# Edits to an antibody Fv against a putative Se/S carrier protein domain

The starting design was an antibody Fv set against a largely helical surface of the putative Se/S carrier protein-like domain-containing protein from a Coriobacteriales bacterium. All structures and binding effects here were computed, not measured, and may be mistaken.

Target: MTNFYVLFESHTYGMALYRYCRDRNICVRISPTPRAASVCCGMSLLVSPEDIEAVRKCIEESGIAVLKVVELPQQINPKRDIYC

Starting design: VH: EVQLQESGPSLVKPSQTLSLTCSVTGDSVTSALWSWIRKFPGNKLEYMGYIFFDGQTEYHPSLKSRISITRDTSKNQYYLQLNSVTTEDTATYYCARDLSDYWGQGTSVTVSS VL: DIVLTQSPATLSVTPGDSVSLSCRASQSVSSILHWYQQKSHESPRLLIKYASESISGIPSRFSGSGSGTDFTLSINSVETEDFGMYFCQQDLSSPWTFGGGTKLEIK

The predicted pose of the binder on its target:
Amino acid sequence: MTNFYVLFESHTYGMALYRYCRDRNICVRISPTPRAASVCCGMSLLVSPEDIEAVRKCIEESGIAVLKVVELPQQINPKRDIYC
Amino acid sequence: EVQLQESGPSLVKPSQTLSLTCSVTGDSVTSALWSWIRKFPGNKLEYMGYIFFDGQTEYHPSLKSRISITRDTSKNQYYLQLNSVTTEDTATYYCARDLSDYWGQGTSVTVSS
Amino acid sequence: DIVLTQSPATLSVTPGDSVSLSCRASQSVSSILHWYQQKSHESPRLLIKYASESISGIPSRFSGSGSGTDFTLSINSVETEDFGMYFCQQDLSSPWTFGGGTKLEIK
């Protein structure tokens, strides 16, 4: 099982994409950037495998700058994001 | 339906702290991003800052040293505190939900001696 | 800060005219630009989101276009209820900013 992390150069781009996806009822979560990704911004968006293609479409449509999307082993989340 | 209502004083003296409350019904203050926006005389609008679903905040850089946005999840309210006000803080203050698709009615605040 | 410049500052028209309001950003905001209307003694109302997306409950005579730095709000056949202030707003880059507004008034 894996999850996807969308990585950004700055916090503001991450927040913009978060809001764009949530406006379209696409489940994304704000997450600390995994240490394995080593980027300058500590904020990332956590995306499940079933939603990643919808999120990629949002990235393309919105034009919001994204550094990269990384696939990492799924981590145990003690609580769900209530925005989903 | 989501409704927002501002409350607080209409007159504040210079150097004092402006404190406003936004009461939210029809949604939870933990389920969205909530903001404070003000409109100056002359029709200029400014985002002051906002509070995220997890309680973290982000503020306009020009206000960062004197602004605080907090919430009380048990009352379903969030708050604005603006310290050391001057006459330049005279404005109509609005609370709003993310993407500003729901706004409060606004509360007029005058800063004067 | 991203500066949004709206023009004209005032637009005087008669009901039935079609008009276009301009918003220009000092740097690209992609499509992350929204339009609001504010009538006297009322709160702002969201008209168009993400440059061109319609909002439920907003008359179809309102439409938006543009991306990057140049954006337009169009009102086809202005009605008397449309007079008031119009603002563009970007929330791609912090701080989030509004344009200075365009006043739409009766000629």

Numbering is sequential along each chain, and residues without a chain label are the target's. Target Arg19 formed salt bridges with heavy-chain Asp98 and light-chain Asp91. The light chain also met Tyr20, Asp23, Arg24 and Ile64, while the heavy chain covered His11, Met15, Ile30 and Tyr83. Each variant was built on and compared with the reference, the best design up to that point.

## Light-chain Tyr50 to Phe

The tyrosine lay against target Tyr20 and Asp23. Removing its hydroxyl was predicted to reduce target engagement. Phenylalanine kept the same partners, so the contacts did not explain the loss.

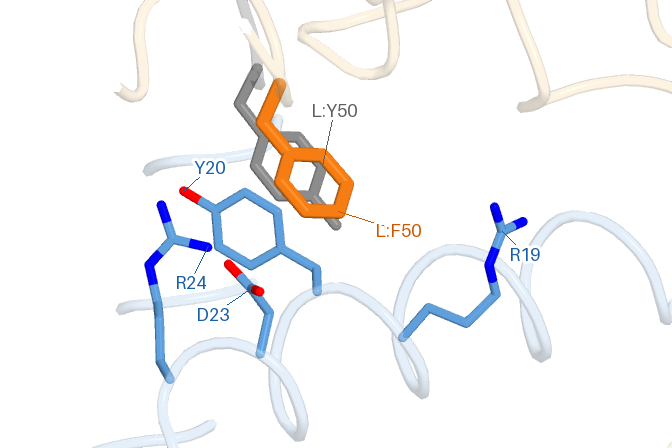
Light-chain Tyr50 to Phe near target Tyr20 and Asp23, with the old side chain gray, the new one orange and target residues blue. Here and below, any dashes link polar atoms that lie close in one sampled model; the text counts only contacts that most of the models share.

## Heavy-chain Phe52 to Trp; light-chain Ser30 to Asn, Ser93 to Arg, Ser94 to Asn

Heavy-chain Phe52 rested on His11 and Met15. Light-chain Ser30 hydrogen-bonded to the Gly63 backbone, and the other serines bordered Thr12. In silico, these edits sharply lowered affinity. No reliable pose emerged, perhaps because every replacement added bulk.

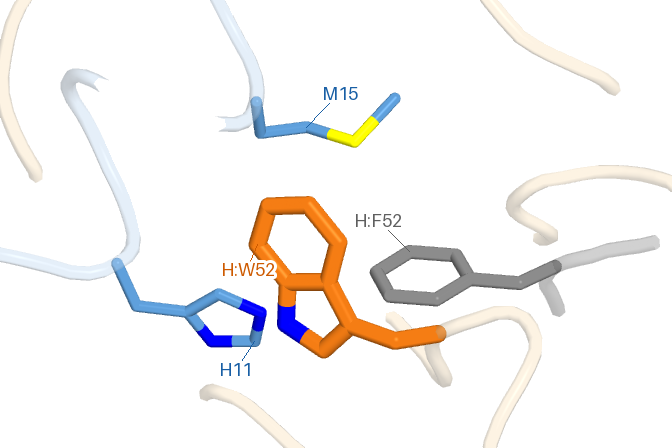
Heavy-chain Phe52 to Trp near target His11 and Met15.

## Heavy-chain Ala32 to Asp

The alanine made a backbone hydrogen bond with target Tyr83. The variant was a stronger predicted binder and became the reference. Aspartate formed a salt bridge with Arg22, the likely source of the gain, while heavy-chain Phe52 shifted from His11 toward Tyr18 and Ile30.

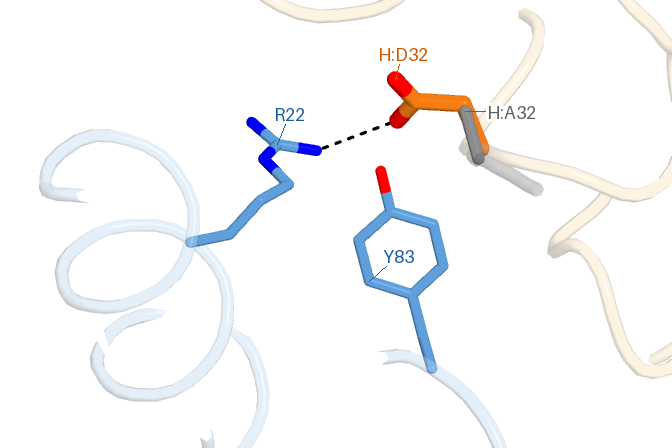
Heavy-chain Ala32 to Asp near target Arg22 and Tyr83.

## Light-chain Ser93 to Ala

The serine only grazed target Thr12. Predicted engagement was comparable, and the reference stood. Alanine made the same faint contact, suggesting that the hydroxyl contributed little.

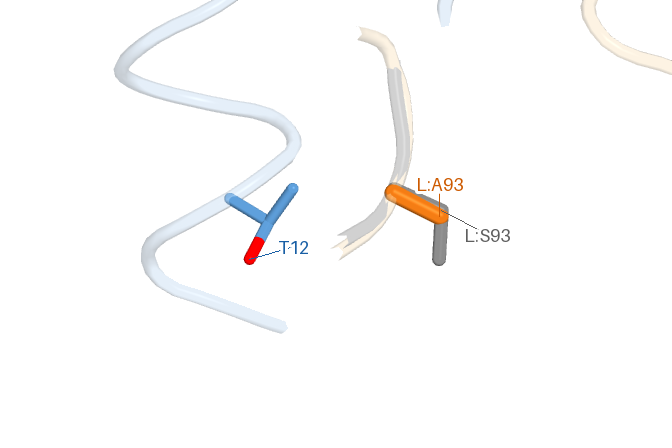
Light-chain Ser93 to Ala near target Thr12.

## Heavy-chain Asp54 to Pro, Leu99 to Tyr; light-chain Tyr50 to Asp, Ser93 to Thr

Heavy-chain Asp54 had no stable partner, and heavy-chain Leu99 brushed Arg19 and Asp23. Light-chain Tyr50 covered Tyr20 and Asp23, and light-chain Ser93 skirted Thr12. Computed affinity fell steeply. Heavy-chain Tyr99 made fuller contact and light-chain Asp50 paired with Arg24, but the new acid also approached Asp23. Repulsion or proline's backbone constraint may have outweighed those additions.

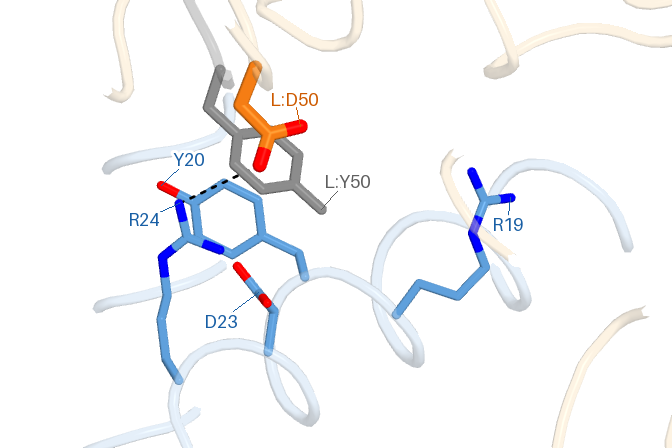
Light-chain Tyr50 to Asp near target Tyr20, Asp23 and Arg24.

## Heavy-chain Tyr50 to Ser; light-chain Glu53 to Asp, Leu92 to Phe, Ser94 to Asn

Heavy-chain Tyr50 skimmed His11 and Met15, and light-chain Glu53 paired with Arg24. Light-chain Leu92 and Ser94 made backbone hydrogen bonds to Thr12, the leucine also contacting Tyr13 and Ile64. This variant was a weaker predicted binder. The salt bridge survived, and light-chain Asn94 hydrogen-bonded to Ser10 and Thr12. However, heavy-chain Ser50 lost contact and light-chain Phe92 left Thr12 and Tyr13, suggesting a poorer fit.

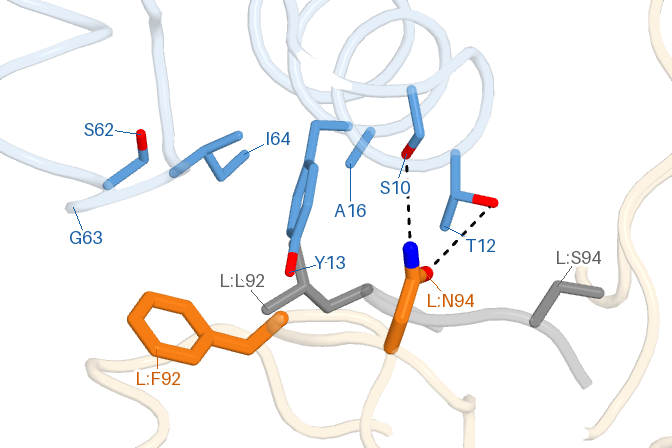
Light-chain Leu92 to Phe and Ser94 to Asn near target Thr12, Tyr13 and Ile64.

## Heavy-chain Gln56 to His; light-chain Ile32 to Tyr, Asp91 to Glu, Trp96 to Gln

Heavy-chain Gln56 grazed His11, light-chain Ile32 met Ile64, and light-chain Asp91 and Trp96 held Arg19. Modelled engagement was greatly reduced, with no dependable pose. Crowding near Ile64 or disturbance around Arg19 could have been responsible.

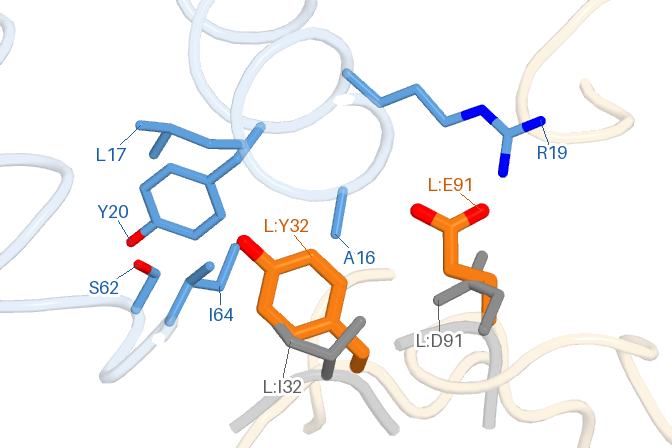
Light-chain Ile32 to Tyr and Asp91 to Glu near target Arg19 and Ile64.

## Heavy-chain Ser31 to Leu, Phe52 to Ile; light-chain Lys49 to Glu, Glu53 to Ile

Heavy-chain Ser31 brushed Tyr83, and heavy-chain Phe52 contacted Met15, Tyr18 and Ile30. Light-chain Lys49 and Glu53 formed salt bridges with Asp23 and Arg24, respectively. In silico, affinity dropped sharply. The complex could not be placed reliably, plausibly because the edits removed both charge pairs and an aromatic ring.

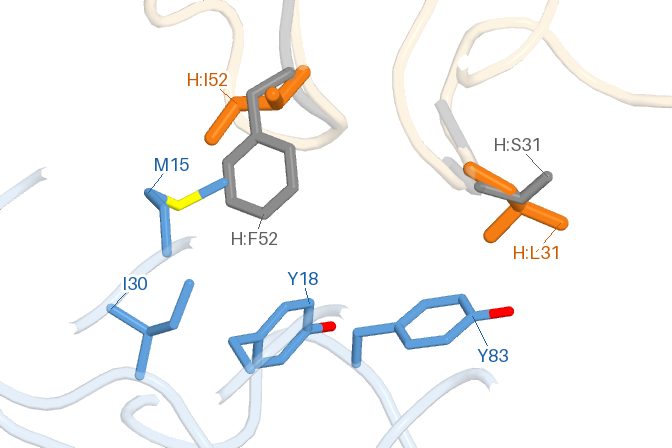
Heavy-chain Phe52 to Ile and Ser31 to Leu, overlaid on the earlier pose, near target Met15, Tyr18, Ile30 and Tyr83.

## Heavy-chain Phe53 to Tyr; light-chain Ser30 to Gly, Ser31 to Ala, Ser93 to Ala

Heavy-chain Phe53 lay on Tyr18, Ile82 and Tyr83. The light-chain serines, in order, bonded to the Gly63 backbone, bonded to the Ser62 backbone and grazed Thr12. The variant was predicted to bind more strongly and became the reference. Light-chain Ala31 kept its backbone bond and settled against Ser62, but heavy-chain Tyr53 and light-chain Gly30 made only faint contacts. Small side chains may have suited this edge, although no edit could be credited alone.

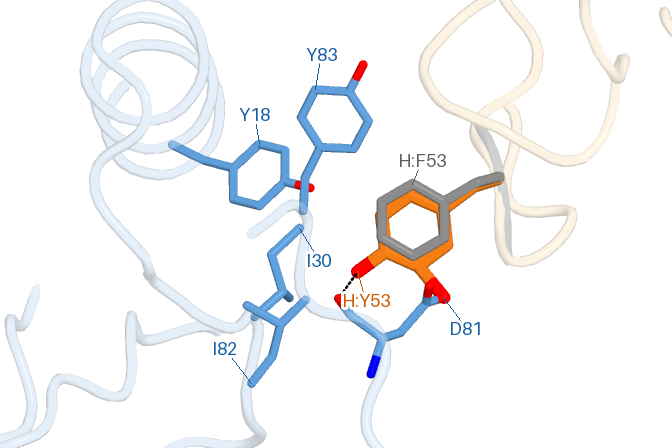
Heavy-chain Phe53 to Tyr near target Tyr18, Ile30 and Tyr83.

## Heavy-chain Asp32 to Thr, Phe52 to Met, Asp98 to Pro; light-chain Leu92 to Thr

The aspartates paired with Arg22 and Arg19, respectively. The phenylalanine covered Met15, Tyr18 and Ile30, and the leucine Tyr13 and Ile64. Predicted engagement was far lower, and no credible pose was found. Losing charge pairing and hydrophobic cover together was a likely cause.

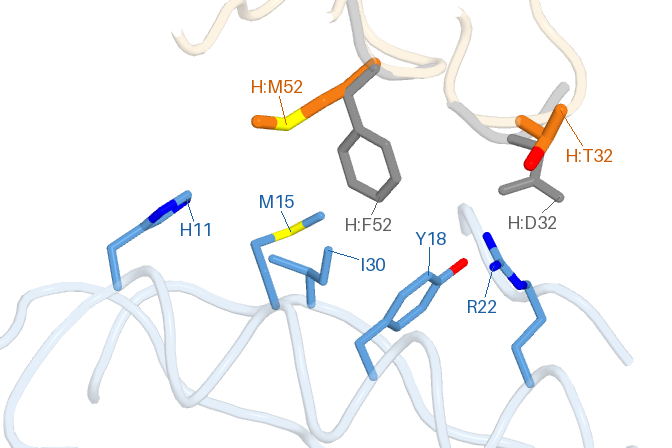
Heavy-chain Phe52 to Met and Asp32 to Thr, overlaid on the earlier pose, near target Met15, Tyr18 and Arg22.

## Heavy-chain Tyr53 to Arg; light-chain Gly30 to Lys, Lys49 to Leu, Tyr50 to Arg

Heavy-chain Tyr53 skimmed Tyr18, Ile30 and Asp81, and light-chain Gly30 skimmed Ser62 and Gly63. Light-chain Lys49 and Tyr50 shared Asp23, the tyrosine also meeting Tyr20. These edits greatly lowered computed affinity. Light-chain Arg50 took over the Asp23 salt bridge but sat near Arg24, and light-chain Ala31 lost Ser62. Added positive charge probably suited this arginine-rich surface poorly.

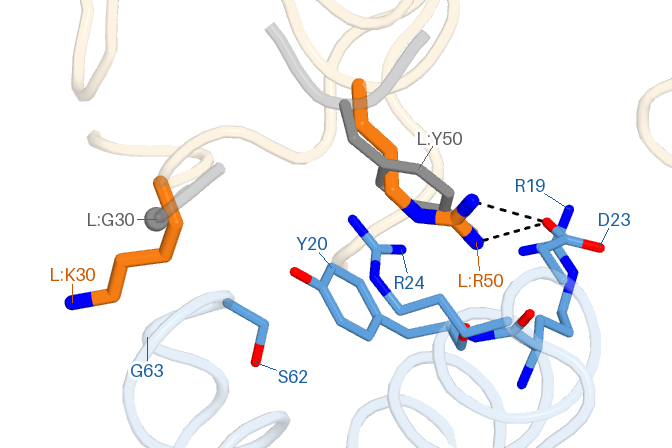
Light-chain Tyr50 to Arg and Gly30 to Lys near target Asp23, Arg24 and Gly63.

## Heavy-chain Tyr53 to Arg; light-chain Lys49 to Tyr, Tyr50 to Gln, Trp96 to Tyr

Heavy-chain Tyr53 grazed Tyr18, Ile30 and Asp81. Light-chain Lys49 paired with Asp23, light-chain Tyr50 covered Tyr20 and Asp23, and light-chain Trp96 lay against Arg19. The variant was a much weaker predicted binder. Heavy-chain Arg53 paired with Asp81, and light-chain Tyr49 and Gln50 hydrogen-bonded to Asp23 and Arg24, respectively. These apparently did not compensate for the lost Asp23 salt bridge and aromatic contact with Arg19.

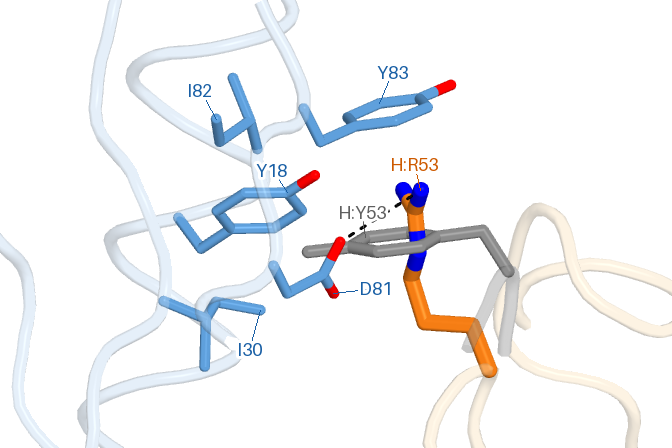
Heavy-chain Tyr53 to Arg near target Asp81 and Tyr83.

## Heavy-chain Leu33 to Glu, Asp98 to Ile; light-chain Asp91 to Thr, Trp96 to Phe

All these residues bordered target Arg19, the aspartates through salt bridges. Modelled engagement was comparable, so the reference stood. Heavy-chain Glu33 supplied a replacement salt bridge and heavy-chain Ile98 lay against the arginine, suggesting that its acidic partner could be relocated.

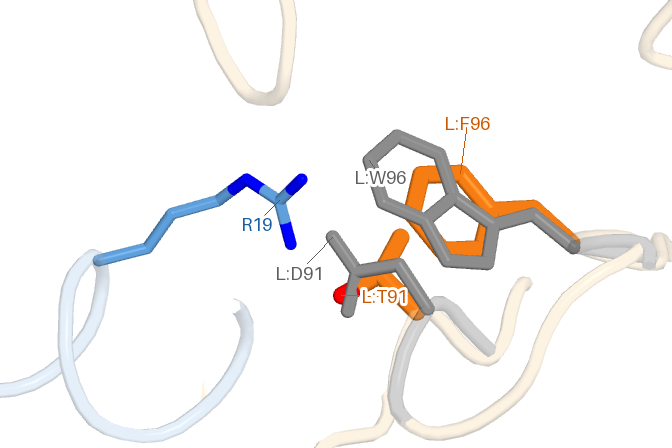
Light-chain Asp91 to Thr and Trp96 to Phe near target Arg19.

## Light-chain Tyr50 to Phe, on the later reference

The tyrosine still rested on target Tyr20 and Asp23. In silico, the edit left affinity about unchanged and was not retained. Phenylalanine again kept both contacts, so the hydroxyl's value seemed to depend on context.

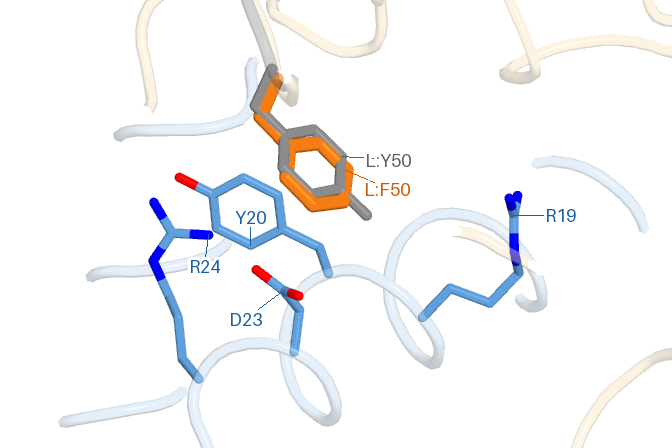
Light-chain Tyr50 to Phe near target Tyr20 and Asp23.

## Heavy-chain Leu33 to Met

The leucine made only slight contact with target Arg19. The variant was predicted to bind more weakly. Methionine reached Met15, while heavy-chain Phe52 traded Tyr18 and Ile30 for His11, a rearrangement that may have been unfavorable in this setting.

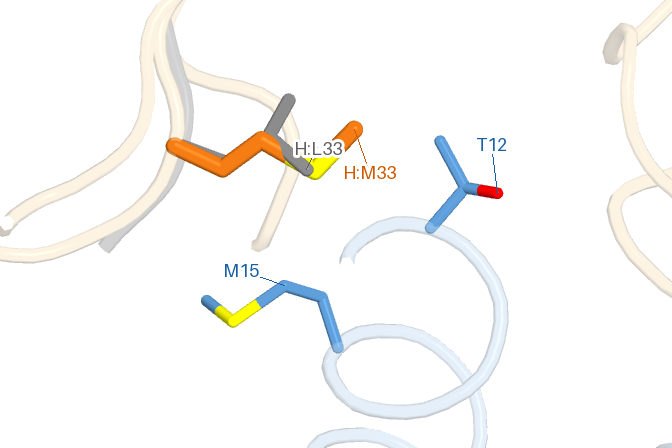
Heavy-chain Leu33 to Met near target Thr12 and Met15, with the old binder overlaid on the new pose.

## Heavy-chain Leu33 to Met, Asp98 to Ile, Leu99 to Gly; light-chain Trp96 to Phe

Both leucines brushed target Arg19, the aspartate paired with it and the tryptophan lay against it. Predicted engagement improved, and the variant became the reference. Heavy-chain Met33 met Met15, light-chain Phe96 met Thr12, and heavy-chain Asp32 now bridged Arg19 as well as Arg22. Heavy-chain Phe52 shifted as it had with methionine alone, so the gain probably depended on the accompanying edits, which may have let Arg19 reposition.

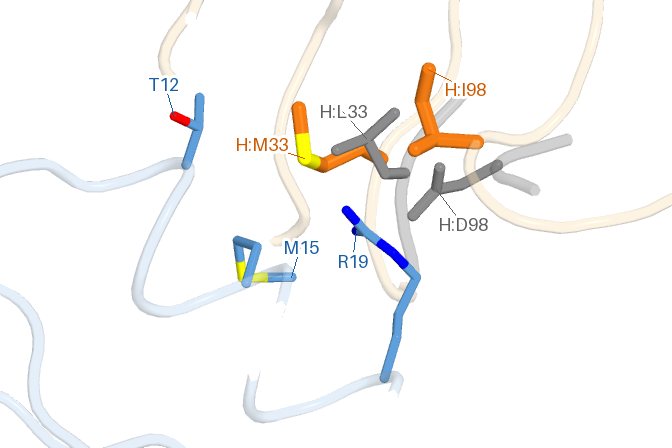
Heavy-chain Leu33 to Met and Asp98 to Ile near target Met15 and Arg19, with the old binder overlaid on the new pose.

## Heavy-chain Asp32 to Glu, Met33 to Leu; light-chain Ala93 to Ser, Phe96 to Tyr

The aspartate bridged Arg19 and Arg22, while the methionine, alanine and phenylalanine contacted Met15, Tyr13 and Thr12, respectively. Computed affinity fell. Heavy-chain Glu32 kept only Arg22, leaving Arg19 to light-chain Asp91, and light-chain Ser93 loosened from Tyr13. The longer acid may have fitted less well between the arginines.

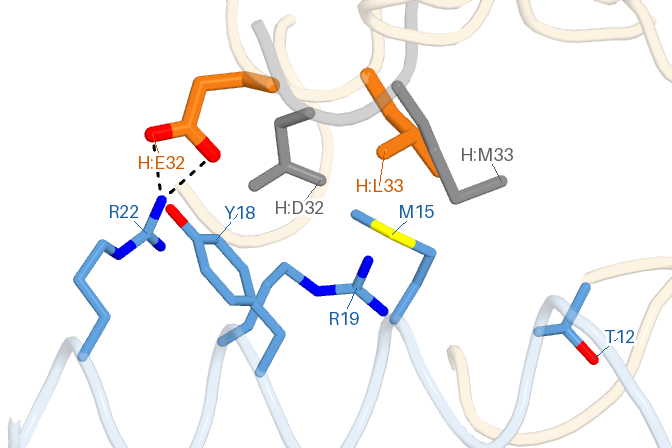
Heavy-chain Asp32 to Glu and Met33 to Leu near target Met15, Arg19 and Arg22.

## The final design and the target's preferences

The best design carried heavy-chain Asp32, Met33, Tyr53, Ile98 and Gly99, with light-chain Gly30, Ala31, Ala93 and Phe96. It had a confidently modelled interface and was predicted to bind far better than the start.

Final design: VH: EVQLQESGPSLVKPSQTLSLTCSVTGDSVTSDMWSWIRKFPGNKLEYMGYIFYDGQTEYHPSLKSRISITRDTSKNQYYLQLNSVTTEDTATYYCARIGSDYWGQGTSVTVSS VL: DIVLTQSPATLSVTPGDSVSLSCRASQSVGAILHWYQQKSHESPRLLIKYASESISGIPSRFSGSGSGTDFTLSINSVETEDFGMYFCQQDLASPFTFGGGTKLEIK

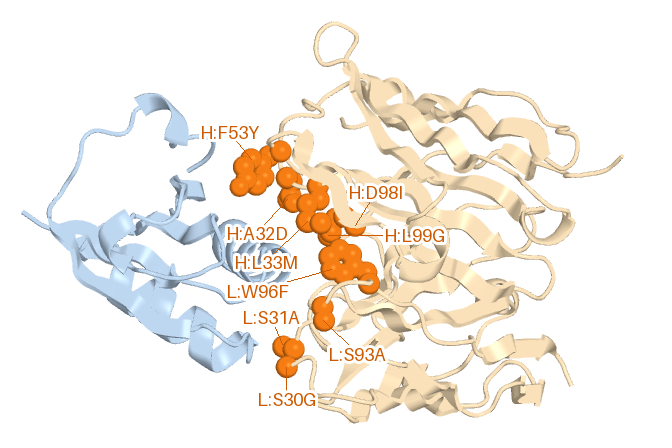
The final complex, with the target pale blue, the binder pale orange and side chains differing from the start as orange spheres.

The predictions favored a short acid at heavy-chain position 32, serving target Arg19 and Arg22, and the complementary light-chain pair of Lys49 and Glu53 facing Asp23 and Arg24. They favored aromatic rings at heavy-chain positions 52 and 53 over His11 and Met15, and at light-chain position 50 over Tyr20. Aliphatic light-chain Ile32 and Leu92 covered Ile64, with small side chains beside Ser62 and Tyr13. Heavy-chain Met33 was favored only alongside other edits around Arg19.

The predictions disfavored replacing heavy-chain Phe52 or light-chain Lys49, placing a charge at light-chain position 50, and adding basic residues, although all these changes were tested only in combinations. New salt bridges or hydrogen bonds were not enough when established contacts were lost or like charges were brought together.